The target is an HTH arsR-type domain-containing protein from a Flavobacteriales bacterium.

Target sequence: MANTNNPIIQSALLLKSIGHPIRVSIIIELSKHSSMTVTQLSNYLSIDQPIMSLHLAILRKQHIIKVKKDGKNSFYSIEDIAIKQIVNLVYNTRQ

Starting minibinder sequence: DEEEEEEIEKEVKELFKKGDYDSFDKIFDKFVEAVKKGDKKKALAVTKASIKYVKENPEKIKKKPGFGAFAAIMSLAKALVEKMQ

The two are predicted to dock like this:
């Protein structure tokens, strides 16, 4: 996380973090399900796994999602509830 | 100011024409840079150009998951910038 204390800059960085169609779609699907693997997300959103892994890493590094390993699988879930609420609100506004 | 807005609109259109995953991050980089500099007019121009492009290219919504959600996020970005002094 950047160490800037300016709330508008922090909000802009947040919007950048979630301002990609794939990353928005990930957050929406994780809002509907308690957790999902890379394979489940890739299949549901029709995104190749290497690309999906890149976007999951971006969201994880921003602490928007978390990962829990269980055997061979990594399960992703929402970590930042405020981000979940923001994305769902924005997603429900009409284009 | 209107000249700058037209230049930004051209840049946004060019980024979208490339049409890869990096285009969305690059457009948001322009937005974040403008906000960091306190450049309200440039920040607004980036959001307006992005929203306009999505509105004028409805076929893109059908072919890319979450493309409409990008437009919605840009509308929120525009609202954020409208609060800037």
């Amino acid at each position: 996380m950047a160490n800037t204390n300016n709330p508008i800059i922090q909000s802009a960085l947040l919007l950048k973090s979630i301002g990609h169609p794939i990353r928005v779609s990930i957050i929406i699907e994780l809002s509907k399900h308690s957790s999902m693997t890379v394979t489940q997300l890739s299949n549901y959103l029709s995104i190749d796994q290497p690309i999906m892994s890149l976007h999951l890493a971006i969201l994880r590094k921003q602490h928007i999602i978390k990962v829990k390993k269980d055997g061979k699988n990594s399960f992703y879930s929402i970590e930042d509830i405020a981000i979940k609420q923001i994305v769902n609100l924005v997603y429900n506004t009409r284009q | 100011d209107e000249e700058e807005e037209e230049e930004i609109e051209k840049e946004v259109k060019e980024l979208f024409k490339k049409g890869d995953y990096d285009s969305f991050d690059k457009i948001f980089d322009k937005f974040v840079e403008a906000v960091k500099k306190g450049d309200k007019k440039k920040a607004l121009a980036v959001t307006k150009a992005s929203i306009k492009y999505v509105k004028e290219n409805p076929e893109k919504i059908k072919k890319k998951p979450g493309f409409g959600a990008f437009a919605a996020i840009m509308s929120l970005a525009k609202a954020l910038v409208e609060k800037m002094q």

All structures and binding changes here are computational predictions, not measurements.

Is changing the binder's isoleucine 61 to histidine and alanine 77 to isoleucine favourable? No, the prediction is strongly unfavourable, so the starting design remains the parent, meaning the best design so far. In the parent, Ile61 in helix 4 has no lasting target contact, and Ala77 in helix 5 only grazes target Leu15. The mutant cannot be placed reliably on the target, so its contacts cannot show which substitution is responsible.

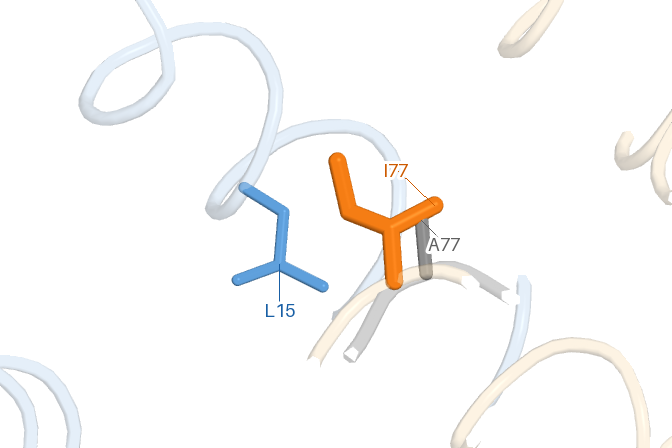
Alanine 77 to isoleucine beside target Leu15, with the old side chain gray, the new one orange and the target blue. Here and below, any dashes link polar atoms that lie close in one sampled model; a bond that most other predictions lack is treated as absent in the text.

Is the mutant with aspartate 25 to glutamate and valine 32 to leucine an improvement over the parent? No, it is predicted to be a large step backward. Both substitutions lengthen side chains in helix 2. Glu25 keeps the salt bridge to target Arg23, while Leu32 touches target Ala12 and Leu13 but loses Lys16. Binder Phe24 also loses target His20, although binder Gly66 gains a backbone hydrogen bond to target Ser25. The extra length may disturb how the helix sits.

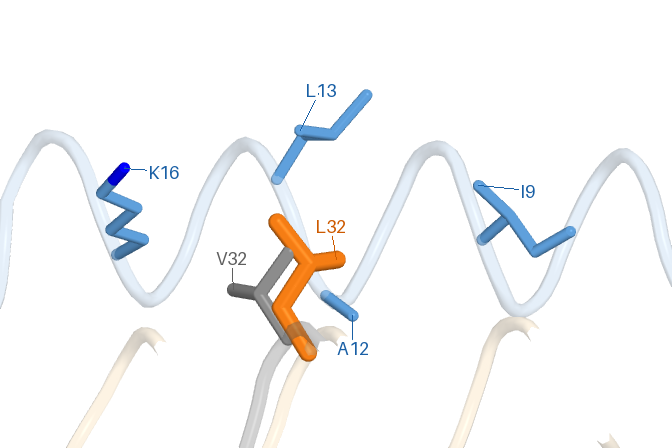
Valine 32 to leucine, with target Ile9, Ala12, Leu13 and Lys16.

Does changing phenylalanine 31 to leucine and phenylalanine 70 to isoleucine make a better binder? No, it is modelled as on par, and the parent stays. In helix 2, Leu31 gives up the ring's contact with target Ala12. In helix 5, Ile70 reaches target Gly19 and His20 as well as the original Pro21, so loss and gain may cancel.

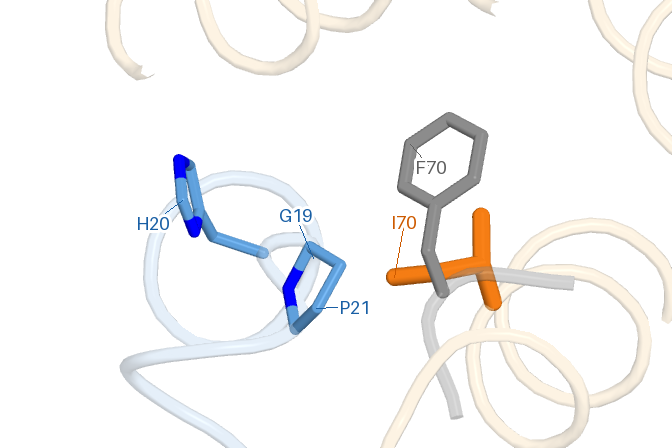
Phenylalanine 70 to isoleucine, with target Gly19, His20 and Pro21.

Is aspartate 25 to glutamate worth pursuing on its own? No, it is predicted to bind worse. The salt bridge to target Arg23 survives, but binder Phe24 again loses target His20, suggesting that length matters here as well as charge. The earlier pair fares worse still, so Leu32 probably adds a cost in that mutant.

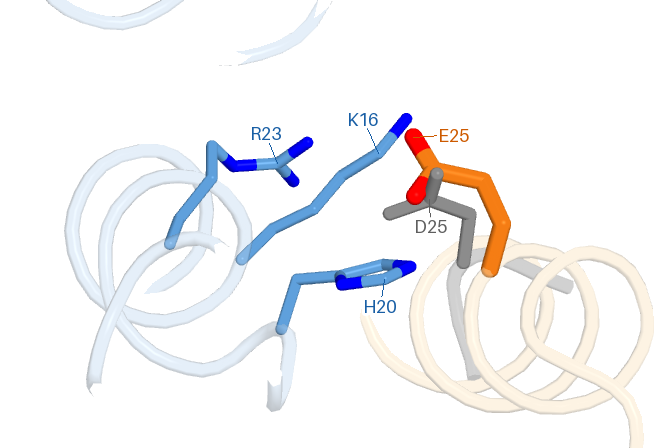
Aspartate 25 to glutamate, with target Lys16, His20 and Arg23.

Is phenylalanine 24 to methionine a favourable change? No, the computed effect is very unfavourable. The helix 2 ring lies against target His20 and Pro21, whereas methionine keeps only Pro21, and neighbouring binder Asp25 loses its salt bridge to target Arg23. A rigid ring may support this patch better than a flexible chain.

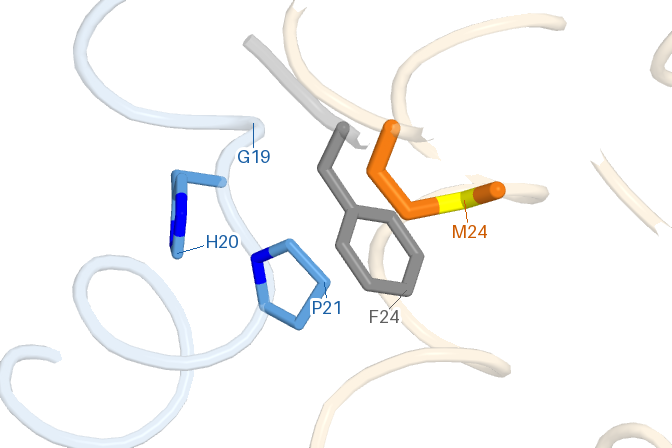
Phenylalanine 24 to methionine, with target Gly19, His20 and Pro21.

Does leucine 80 to proline improve on the parent? No, predicted binding falls sharply. Leu80 rests against target Ser11 and Ala12, and the mutant has no dependable bound arrangement. Proline lacks the backbone hydrogen that helices use for bonding, so it probably distorts helix 5 while also removing leucine's packing.

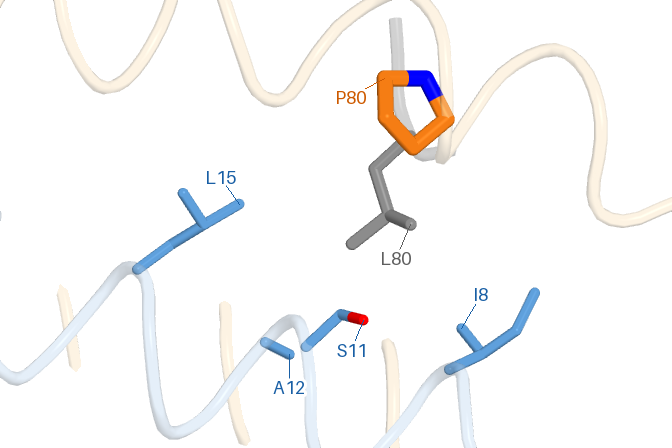
Leucine 80 to proline, overlaid on the parent's pose, with target Ile8, Ser11, Ala12 and Leu15.

Is the version with tyrosine 21 to tryptophan and isoleucine 73 to leucine the better binder? No, it is expected to be far poorer. Trp21 in helix 2 retains tyrosine's contacts with target His20 and Ile22 and adds Pro21. In helix 5, Ile73 touches target Leu15, Ile18, Gly19 and Val90, but leucine keeps only Ile18. That loss is a plausible cause, though neither substitution is tested alone.

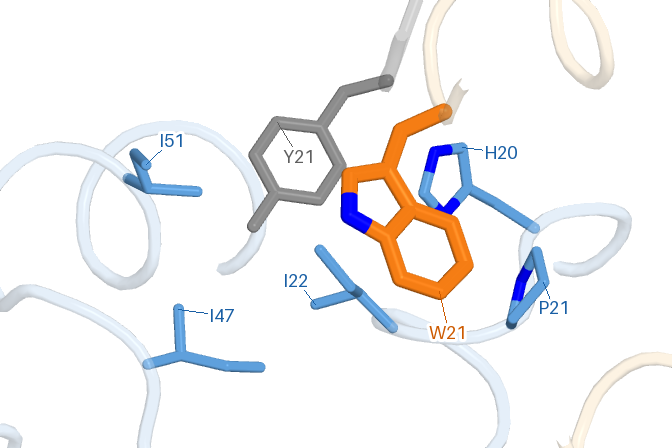
Tyrosine 21 to tryptophan, with target His20, Pro21, Ile22, Ile47 and Ile51.

Is the mutant with aspartate 29 to asparagine and phenylalanine 31 to methionine worth pursuing? No, its modelled binding is much worse. In the parent's helix 2, Asp29 forms a salt bridge with target Lys16 and Phe31 touches target Ala12. Removing the charge or the ring could matter, but the mutant's placement is too uncertain to tell.

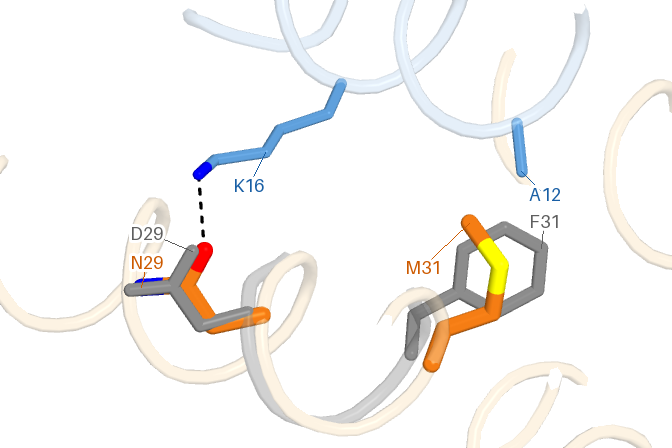
Aspartate 29 to asparagine and phenylalanine 31 to methionine, with target Ala12 and Lys16.

Does glycine 68 to arginine favour binding? No, it is predicted to be unfavourable. Gly68 in helix 5 has no consistent target contact, and arginine merely brushes target Tyr91 and Gln95. The long, charged side chain finds little to hold, though these contacts do not explain the decline.

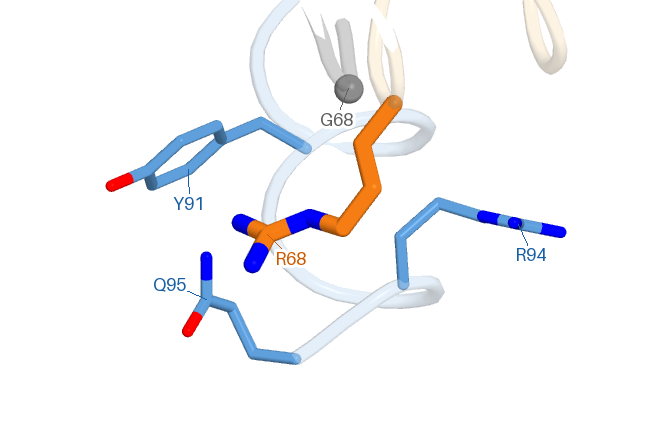
Glycine 68 to arginine, with target Tyr91, Arg94 and Gln95.

Is alanine 69 to tyrosine an improvement over the parent? Yes, it is a predicted improvement, and this mutant becomes the parent. Ala69 in helix 5 touches only target Val24. Tyrosine extends across target Ile18, Gly19, Val24, Val87, Val90 and Tyr91, and forms a hydrogen bond to the backbone of Ile18. Its ring appears to fill a largely hydrophobic site, while its hydroxyl suits the polar backbone there.

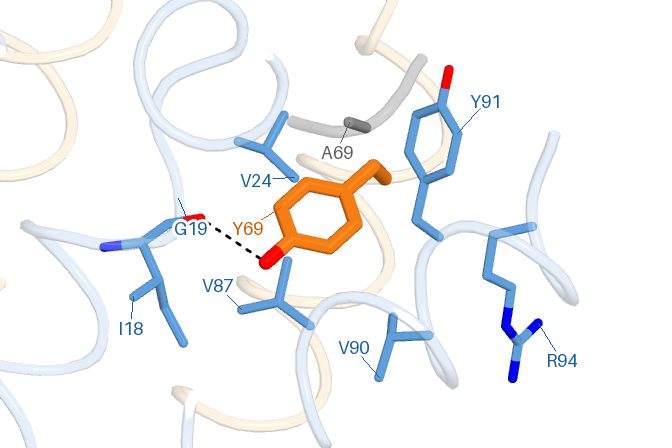
Alanine 69 to tyrosine, with target Ile18, Gly19, Val24, Val87, Val90 and Tyr91.

Do glycine 66 to phenylalanine and serine 75 to glutamate give a better binder? Yes, it is computed to be better, and both helix 5 substitutions join Tyr69 in the new parent. Gly66 only skims target Pro21 and Gln95, whereas Phe66 covers the target's Gly19, His20 and Pro21. Nearby contacts shift, with binder Pro65 gaining target Gln95 and binder Phe24 losing target His20. Position 75 makes no stable contact before or after. The ring is the more visible explanation, but the two effects are not separated.

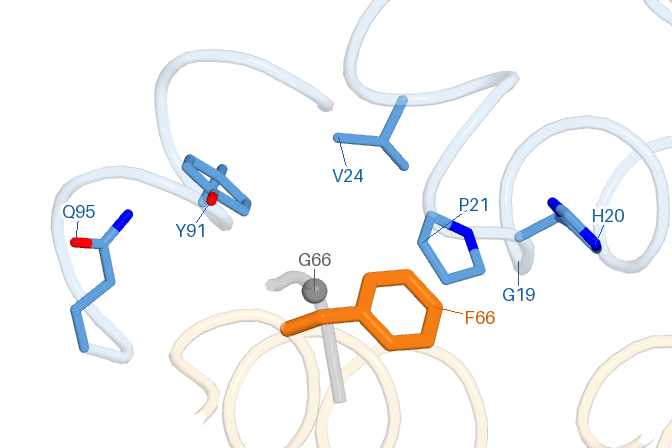
Glycine 66 to phenylalanine, with target Gly19, His20, Pro21 and Gln95.

Is phenylalanine 28 to lysine with valine 32 to phenylalanine worth pursuing? No, the pair is predicted to bind far worse. In helix 2, Phe28 lies on target Leu15, Lys16 and Gly19, and Val32 on target Ala12 and Lys16. No trustworthy complex emerges for the mutant. A positive charge near target Lys16 and crowding by the new ring are both possible causes.

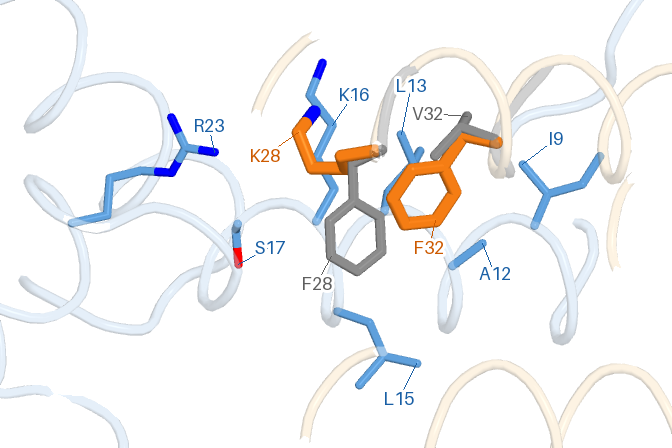
Phenylalanine 28 to lysine and valine 32 to phenylalanine, overlaid on the parent's pose, with target Ala12, Leu13, Leu15 and Lys16.

Is changing phenylalanine 28 to leucine and alanine 71 to glycine favourable? The prediction is neutral, so the parent stays. Leu28 keeps target Lys16 and Gly19 and trades Leu15 for His20, while binder Asp25 loses its salt bridge. Position 71 in helix 5 has no lasting target contact in either form. A smaller hydrophobic side chain seems adequate at position 28.

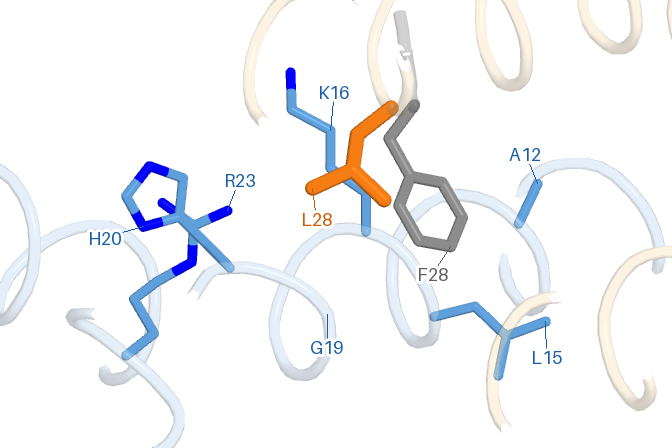
Phenylalanine 28 to leucine, with target Leu15, Lys16, Gly19, His20 and Arg23.

Do phenylalanine 66 to isoleucine and tyrosine 69 to alanine improve on the parent? No, they are modelled as a major step backward. Ala69 loses the hydrogen bond and all of tyrosine's packing except with target Tyr91. Ile66 keeps target Pro21 and gains Tyr91 but leaves Gly19 and His20. This fits the earlier benefit of Tyr69, although each substitution's share is unknown.

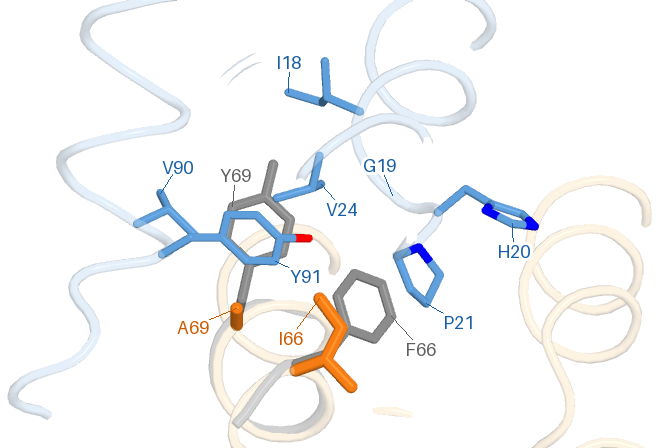
Tyrosine 69 to alanine and phenylalanine 66 to isoleucine, with target Ile18, Gly19, His20, Pro21 and Tyr91.

Is the version with phenylalanine 28 to leucine and lysine 36 to glutamate a better binder? No, it is predicted to be on par and is not carried forward. Leu28 again trades target Leu15 for His20, and binder Asp25 again loses its salt bridge. In helix 2, Glu36 touches target Ile9 as lysine does, suggesting that this contact depends little on charge.

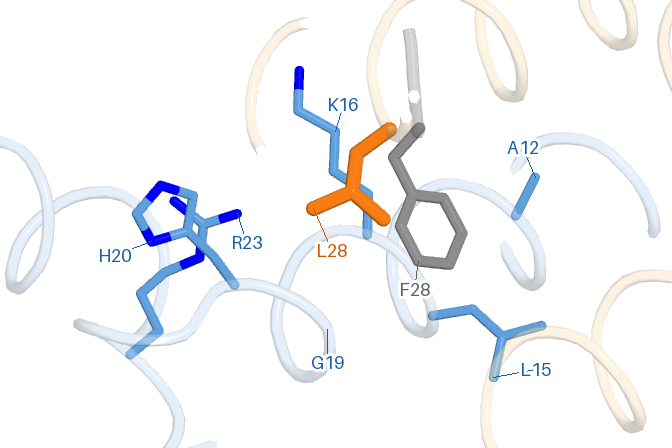
Phenylalanine 28 to leucine, with target Ala12, Leu15, Lys16, Gly19 and His20.

Is tyrosine 21 to aspartate worth pursuing? Not for binding, which is expected to be about the same, so the parent stays. Asp21 keeps the backbone hydrogen bond to target His20 and still touches His20 and Pro21, but loses Ile22. Binder Ile73 also loses target Ile18. A backbone bond needs no particular side chain, which may explain why the ring is dispensable.

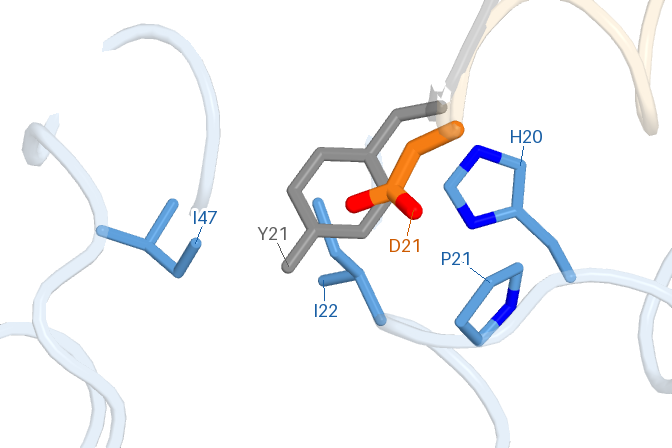
Tyrosine 21 to aspartate, with target His20, Pro21, Ile22 and Ile47.

The best design overall carries alanine 69 to tyrosine, glycine 66 to phenylalanine and serine 75 to glutamate. Its interface is modelled with confidence, and it is predicted to bind far better than the starting design.

Final sequence: DEEEEEEIEKEVKELFKKGDYDSFDKIFDKFVEAVKKGDKKKALAVTKASIKYVKENPEKIKKKPFFGYFAAIMELAKALVEKMQ

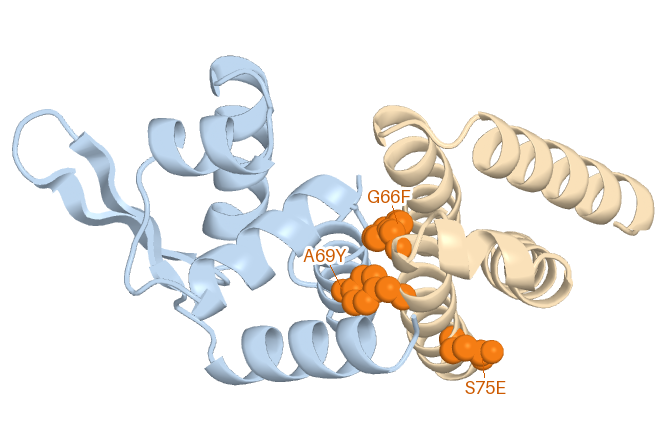
The final complex, with the target pale blue, the binder pale orange and the substituted side chains as orange spheres.

The predictions favour a binder that presents a mostly hydrophobic face from helices 2 and 5. The clearest preference is for tyrosine at binder position 69, packing among target Ile18, Val24, Val87, Val90 and Tyr91 and bonding to the backbone of Ile18. Phenylalanine is favoured at binder position 24, against target Pro21, and probably at 66, over the adjoining target loop, though Phe66 arrives together with Glu75. Binder Asp25 and Asp29 pair with target Arg23 and Lys16, and aspartate is preferred to glutamate at 25, even though some mutants lose that bridge without a net cost.

Binder position 28 accepts phenylalanine or leucine, 21 accepts tyrosine or aspartate, and 36 appears to tolerate either charge. Paired substitutions suggest keeping a compact valine at 32 and isoleucine at 73. The predictions argue against proline at 80, methionine at 24, arginine at 68, lysine at 28 combined with a bulky residue at 32, and removing the rings at 66 and 69 together.